The target is RNA polymerase subunit sigma from Planctomycetota.

Target sequence: MADELIVRLVLRAQAGDRAAFNELAVEFRPMVMGTIQRRIRNTSEAEEVSQDVFLRAFRKLFQLQQPETFPSWLQQIADRLALNRIQRQPRERMIDGDCLESVDQPTEQPLTQLLREEEAEQLHECLKLLPELDRSTLWAFYFEGCSLLEMAEQFDRPVGTIKRRLHTARGRLRDVINGLQPA

Starting binder: MSLLEETLRRLKAAKAAGRDPSGEQGIRDAAQALSDVEYVDDDDEADRYVDEFRAIYSDEDWARVVAVNRQL

The predicted pose of the binder on its target:
């Protein structure tokens, strides 16, 4: 799958498009199953872990600041949850299996570096069509890697305002992307 | 009960009892809970959580919460 399509689907899913998340889930389910089954041979059990992987990915998707790393990010979730399941299978070793360890990003490349050619230009052109506030909000989150708390400080606005601005900006970005391909 | 509400209540209770909410675990717990603020539907409620967590900490310790939250 082209990195450009992954980035667009992640951004759409982050803007509330559940169909976009379903497309990501369908596309990457074989990779997730393959990752899980390196540790869990039982297919029915692996499918249970896979469901947990996608539920967790859905809940954490809004925190993903480098959309192009979605496959690696998802794979790390899958490996962690499969490992936790193995550690819980012995009867006396069943514990709260929270791996509290942060998932390191597998690549440290900024979004713009991975979208060097036509993809970077298309994303940049979409951002140019947005009002300045929307563009600066998306830039702080995705390119500068700022957390919501950092953005609240940077823009001198409450977190609720930052959340609203991101929601609005993501929706407008989705509409611009879709407007380039009407119907 | 949300992680935000549970963590906030625990840290506030610790502070009221004279225990230090600024220990490394307290800072990490606050940072972890605050990563859920994006999922709070009501923006005023999200602001209330941030304000209540902010009130627990000095400027220096709050900067630590923000730094740890960024890494999550």
């Amino acid at each position: 799958m082209a990195d450009e399509l992954i980035v667009r689907l992640v951004l759409r899913a982050q803007a509330g498009d559940r169909a976009a998340f379903n497309e990501l889930a369908v596309e990457f389910r074989p990779m997730v199953m393959g990752t899980i089954q390196r540790r869990i041979r039982n297919t029915s059990e692996a499918e249970e872990v896979s469901q947990d992987v996608f539920l967790r990915a859905f809940r954490k998707l809004f925190q993903l600041q480098q959309p192009e790393t979605f496959p690696s990010w998802l794979q790390q979730i899958a490996d962690r949850l499969a490992l936790n399941r193995i550690q819980r299978q012995p009867r006396e070793r069943m514990i709260d299996g929270d791996c509290l360890e942060s998932v390191d990003q597998p690549t440290e490349q900024p979004l713009t570096q991975l979208l060097r050619e036509e993809e970077a230009e298309q994303l940049h052109e979409c951002l140019k069509l947005l009002p300045e506030l929307d563009r600066s909000t998306l830039w702080a989150f995705y390119f500068e890697g700022c957390s919501l708390l950092e953005m609240a400080e940077q823009f001198d606005r409450p977190v609720g305002t930052i959340k609203r601005r991101l929601h609005t900006a993501r929706g407008r970005l989705r509409d611009v992307i879709n407007g380039l391909q009407p119907a | 009960m949300s992680l935000l509400e549970e963590t906030l209540r625990r840290l506030k209770a610790a502070k009221a009892a004279g225990r230090d909410p600024s220990g490394e675990q307290g800072i990490r717990d606050a940072a972890q809970a605050l990563s859920d603020v994006e999922y709070v539907d009501d923006d005023d409620e999200a602001d209330r959580y941030v304000d209540e967590f902010r009130a627990i900490y000095s400027d220096e310790d709050w900067a630590r919460v923000v730094a740890v939250n960024r890494q999550l």

All structures and binding outcomes here are computed predictions, not measurements.

## Design 1: L34Y+R70L

Binder L34 rests against target L149, while binder R70 forms a salt bridge with target E150 and a hydrogen bond to the E144 backbone. Does L34Y+R70L at least match the reference, the best binder so far and for now the starting one?

No, it is predicted to fall far short, and the reference stays. No reliable binding arrangement emerges. Losing the salt bridge or crowding target L149 could be responsible, but the two substitutions cannot be separated.

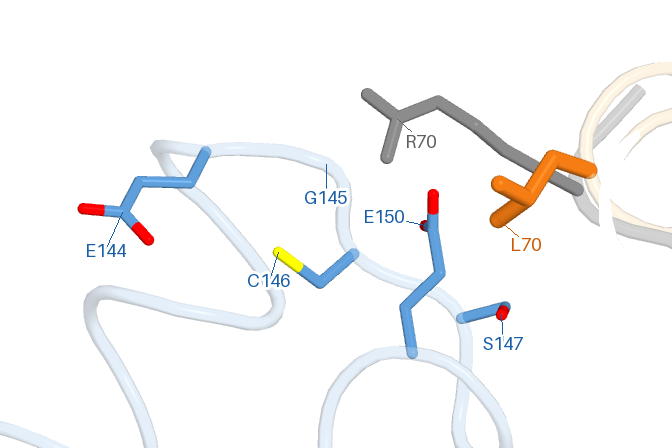
R70L near target E144 and E150, with the old side chain gray, the new one orange and target residues blue. Here and below, any dashes link polar atoms that lie close in one sampled model; the description keeps to bonds found in a majority of the models.

## Design 2: S35F

Binder S35, in helix 2, makes a backbone hydrogen bond to target Q63. Does S35F hold onto the target as well as before?

Yes, and far better in the prediction, so it becomes the reference. F35 lies against target R56, R80 and L81, and the binder shifts. Binder D36 gains a hydrogen bond to target N84, binder Y39 meets target L81, and binder E38 trades its salt bridge with target R170 for one with R56. The ring probably suits the leucine and the nonpolar stems of the arginines, favoring this new placement.

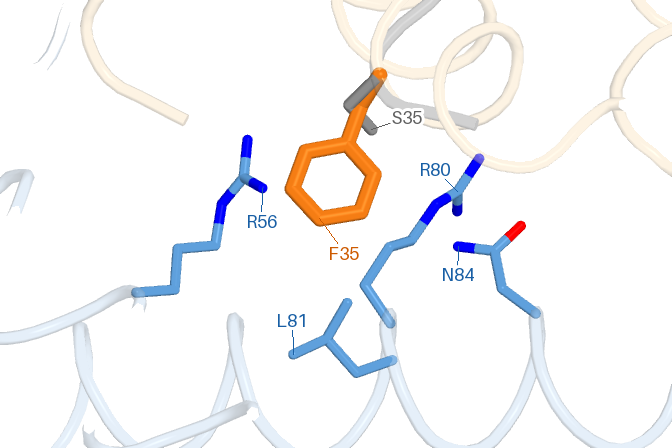
S35F with target R56, R80, L81 and N84.

## Design 3: Q32Y+E38K

Binder Q32 has a backbone hydrogen bond to target R80. Binder E38 pairs with target R56 and contacts F141, L148 and K163. Is Q32Y+E38K likely to hurt the interaction?

Yes, the predicted harm is severe, and the pair is dropped. The binder finds no convincing placement. A lysine near target R56 and K163 would plausibly be repelled, though Q32Y may also contribute.

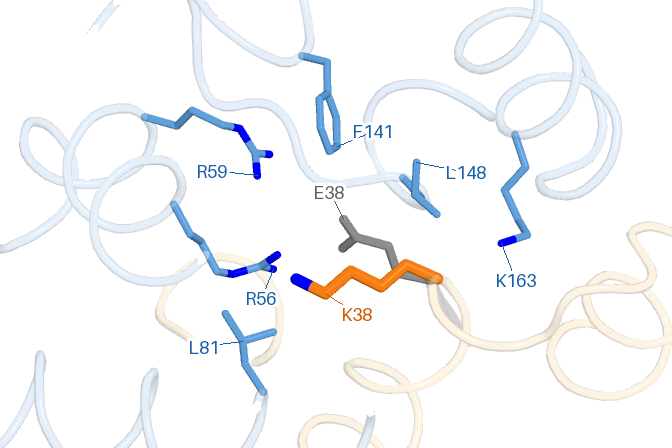
E38K with target R56, F141, L148 and K163.

## Design 4: A33L+D43E

Binder A33 grazes target R80. Binder D43, in helix 3, sits against target G160 and K163 and forms a salt bridge with R164. How does A33L+D43E bind compared with the reference?

It is predicted to bind much more weakly and is set aside. Its contacts are too uncertain to explain why. Charge is unchanged, so extra size at either position may be the problem.

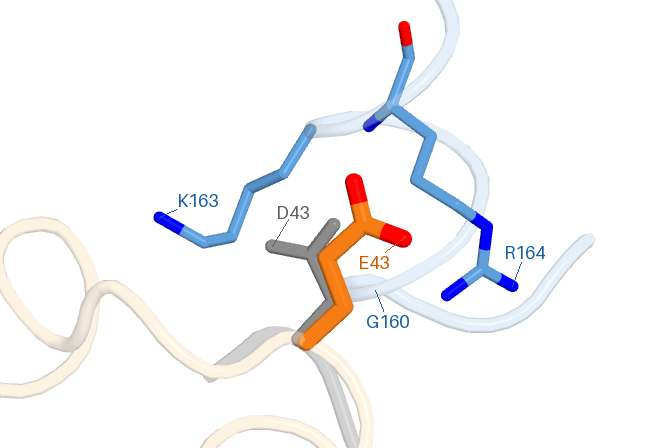
D43E with target G160, K163 and R164.

## Design 5: D36E

Binder D36, in helix 2, makes a salt bridge with target R80 and a hydrogen bond to N84. Does D36E clear the bar set by the reference?

No, it falls far below in the prediction, with no trustworthy bound structure, so D36 stays. Glutamate keeps the charge and adds just one methylene group, which suggests that engaging both target residues depends on aspartate's shorter reach.

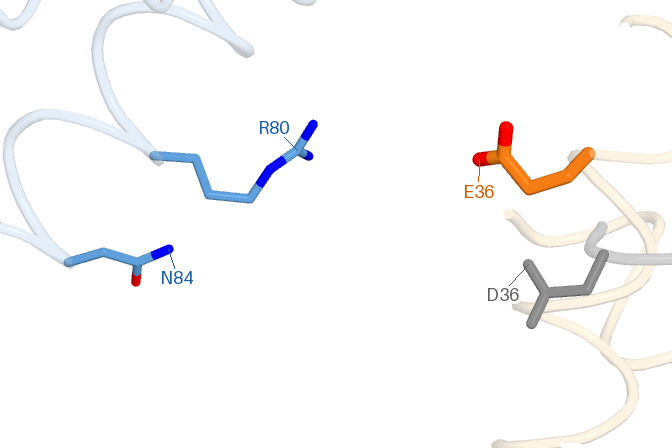
D36E with target R80 and N84.

## Design 6: E38Q+V50E+L72R

Binder E38 pairs with target R56, binder V50 nestles against target L149 and V159, and the binder's terminal L72 has a backbone hydrogen bond to target R56. Does E38Q+V50E+L72R keep the reference's grip?

No, its modelled hold is far weaker, and none of these is kept. No dependable complex emerges. Removing the charge at 38, placing one against a hydrophobic patch and bringing an arginine near target R56 could each be costly.

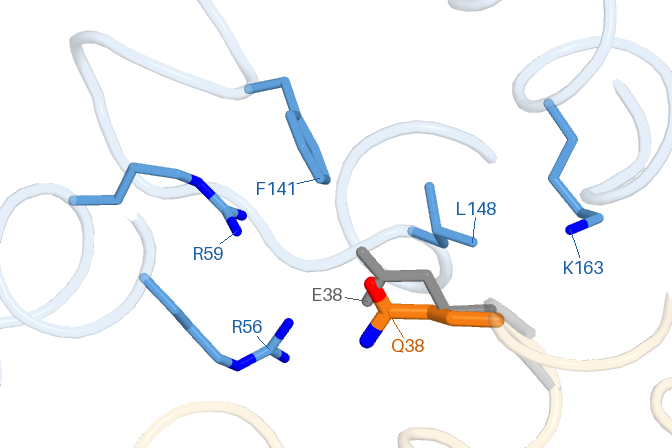
E38Q with target R56, F141, L148 and K163.

## Design 7: E38D

Besides its salt bridge to target R56, binder E38 leans on target F141 and L148. Is E38D likely to harm binding?

Yes, a large loss is predicted, so E38 stays. The binder cannot be placed with confidence. Aspartate is probably too short to serve both the charged partner and the nonpolar ones.

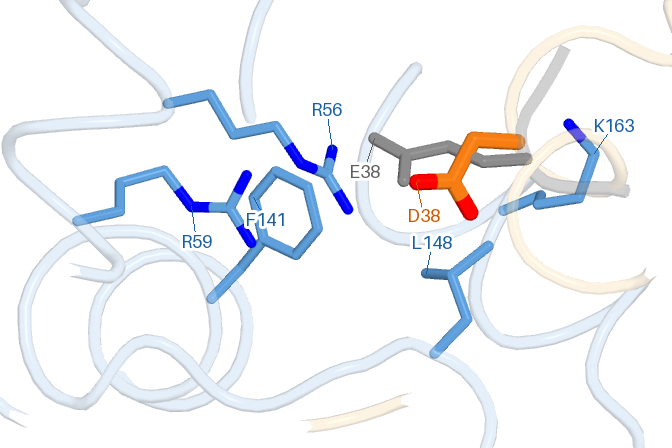
E38D with target R56, F141, L148 and K163.

## Design 8: Y39F

Binder Y39, at the end of helix 2, lies against target L81, N84 and R88. How does Y39F compare with the reference?

Its computed binding is far weaker, and Y39 is retained. The binder shifts, putting F39 against target R59 and K60, while binder F35 loses target R56 and L81. Only a hydroxyl is removed, so that group may help hold the ring in its partly polar site, although the reference shows no hydrogen bond from it.

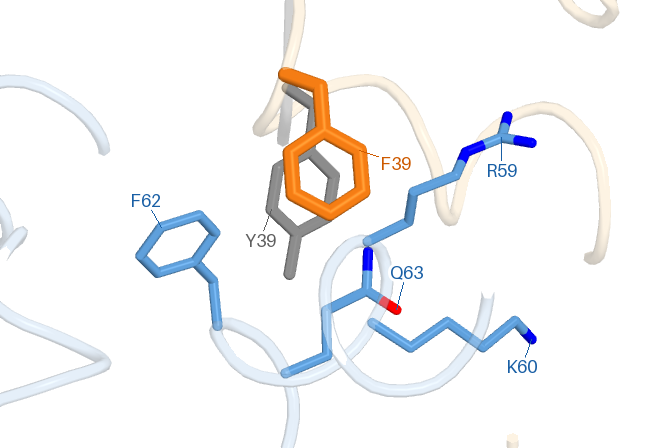
Y39F with target R59, K60, F62 and Q63.

## Design 9: D36E+Y39W

Binder D36 engages target R80 and N84, and binder Y39 touches target L81, N84 and R88. Is D36E+Y39W at least as good as the reference?

No, it is predicted to be far worse and is discarded, with no clear binding arrangement. D36E alone already does great damage, so this says little about tryptophan at 39.

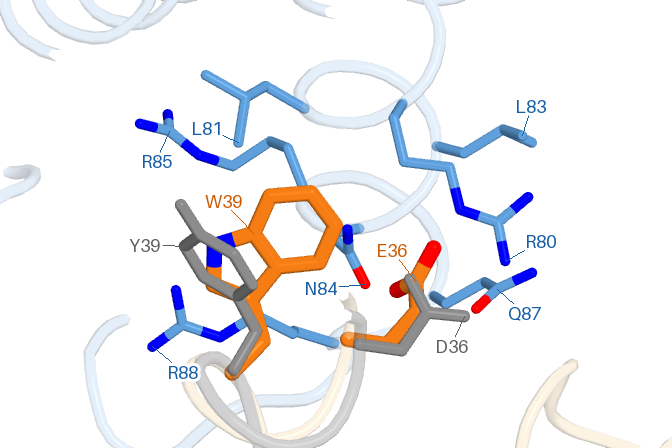
D36E+Y39W with target R80, L81, N84 and R88.

## Design 10: E38F+D41E

Binder E38 pairs with target R56, while binder D41, in a loop, only brushes target R88 and E92. Does E38F+D41E hold on as well as the reference?

No, it is expected to hold far less well and is not kept. In a shifted complex, F38 contacts target F62, Q63, F141, L148 and L166, and E41 skims target K163. Binder F35, however, leaves target R56, R80 and L81. The new packing apparently cannot repay that loss and the missing salt bridge, though D41E's share is unknown.

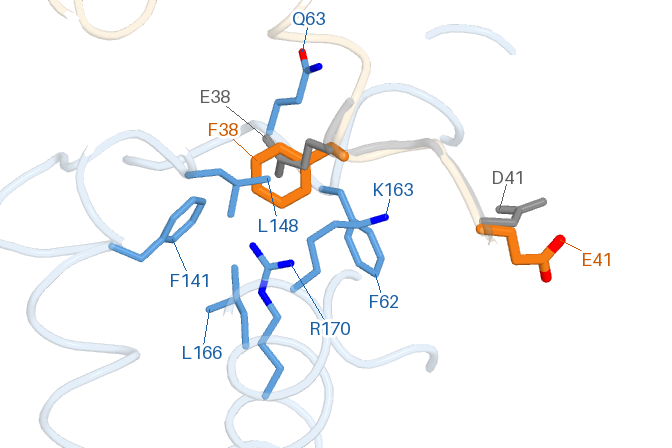
E38F+D41E with target F62, F141, L148, K163 and L166.

## Design 11: S2P+L3Y+D47H

Binder S2 and L3 lightly touch target Q87, with L3 also grazing target R80. Binder D47, in helix 3, hydrogen bonds to the backbone of target V159 and G160. Is S2P+L3Y+D47H likely to weaken the interaction?

Yes, greatly, according to the prediction, and the reference stands. No credible complex is found. Histidine may be a poor replacement for a carboxylate accepting backbone hydrogen bonds, but the other substitutions could matter too.

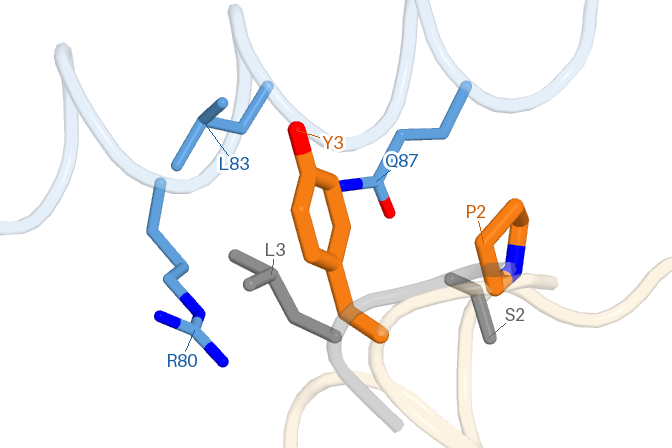
S2P+L3Y with target R80, L83 and Q87.

## Design 12: W62L

Binder W62, in helix 4, presses against target L149. How does W62L bind relative to the reference?

Its predicted binding is about the same, and the reference keeps W62. L62 still meets target L149. Binder N69 loses that residue, while binder L3 gains target L83 and Q87. A smaller hydrophobic side chain seems sufficient at 62.

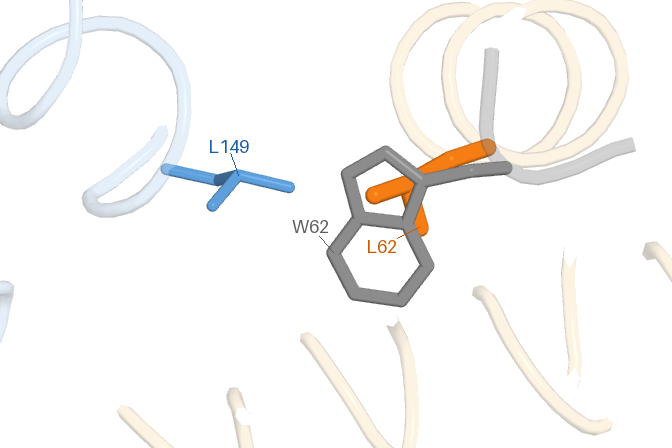
W62L with target L149.

## Design 13: Q71L+L72Y

Binder Q71, at the end of helix 4, scarcely reaches target Q63 and W73, and binder L72 has a backbone hydrogen bond to target R56. Does Q71L+L72Y measure up to the reference?

Yes, it is predicted to surpass it and becomes the reference, with S35F retained. L71 fits against target Q63, L64 and W73, adding a backbone hydrogen bond to W73. Y72 keeps the bond to target R56, lies against W73 and Q76, and hydrogen bonds to Q76. Fuller coverage around target W73 probably helps, though neither substitution can be credited alone.

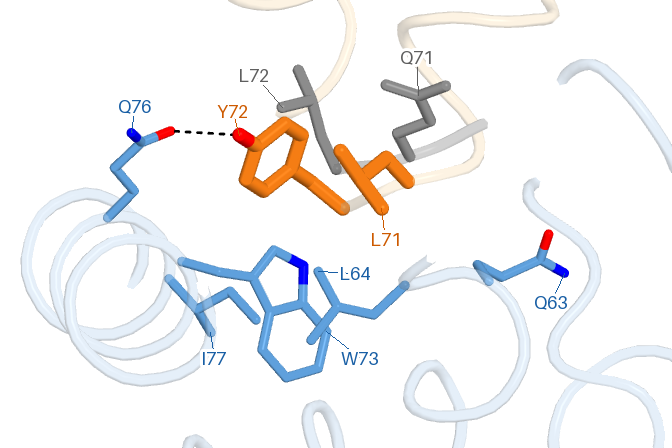
Q71L+L72Y with target Q63, L64, W73 and Q76.

## Design 14: E6R+Q32M+Y49W

Binder E6 in helix 1 and Y49 in helix 3 have no consistent target contact, and binder Q32 now only grazes target R80. Does E6R+Q32M+Y49W hold the target as well as before?

Yes, its modelled hold is better, and all three join the reference. M32 settles against target R80, while R6 and W49 still lack steady contacts. Binder D41 gains a salt bridge with target R88, although binder L71 loses its packing against target L64 and W73. Methionine may suit the arginine's nonpolar stem, but indirect effects from the other substitutions remain possible.

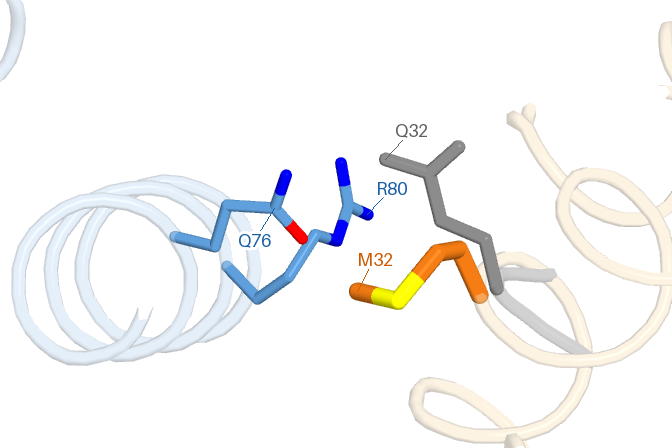
Q32M with target Q76 and R80.

## Design 15: E38D+Y39R+Y72F

Binder E38 pairs with target R56. Binder Y39 now hydrogen bonds to that arginine and touches target L81, N84 and R88, while binder Y72 covers target W73 and Q76. Is E38D+Y39R+Y72F likely to damage the interaction?

Yes, the predicted damage is large, leaving no reliable complex, and the reference is unchanged. E38D is already very costly alone in design 7, and R39 may add repulsion from the target's arginines. The effect of Y72F cannot be separated.

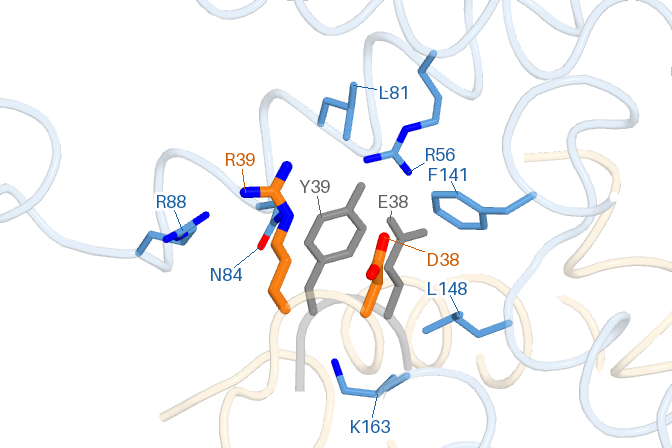
E38D+Y39R with target R56, L81, N84, R88 and L148.

## What the predictions favor

The best binder overall is design 14, which carries E6R+Q32M+S35F+Y49W+Q71L+L72Y and is predicted to bind far better than the start.

Final binder: MSLLERTLRRLKAAKAAGRDPSGEQGIRDAAMALFDVEYVDDDDEADRWVDEFRAIYSDEDWARVVAVNRLY

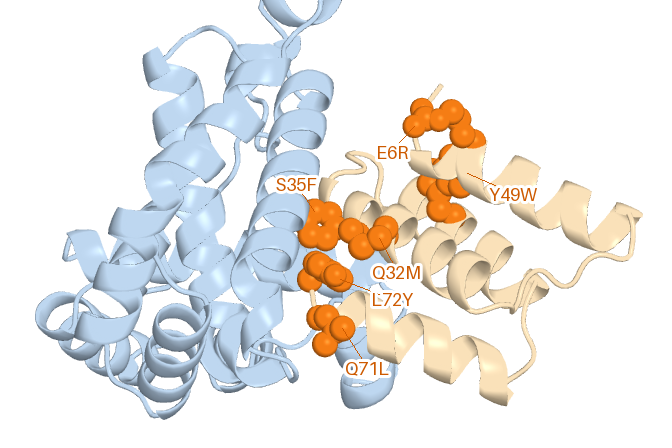
The final complex, with the target pale blue, the binder pale orange and side chains that differ from the start as orange spheres.

The predictions favor a binder whose helix 2 brings aromatic and acidic side chains to the target's arginine-rich surface around R56, R80, L81 and R88. Single substitutions give the clearest preferences: phenylalanine over serine at 35, aspartate over glutamate at 36, glutamate over aspartate at 38, and tyrosine over phenylalanine at 39.

Other preferences rest mostly on contacts and combined substitutions. Acidic binder residues D41 and D43 pair with target R88 and R164, binder D47 bonds to the target backbone at V159 and G160, and binder R70 pairs with target E150. Hydrophobic binder residues at 34, 50, 62 and 66 surround target L149, with leucine serving about as well as tryptophan at 62. Binder M32, L71 and Y72 extend the packing over target R80, Q63, W73 and Q76.

The predictions argue against changing the length of the acids at 36 and 38, or gaining local contacts while displacing binder F35. More tentatively, they disfavor positive charge facing the target's arginines and any charge buried against its L149 and V159.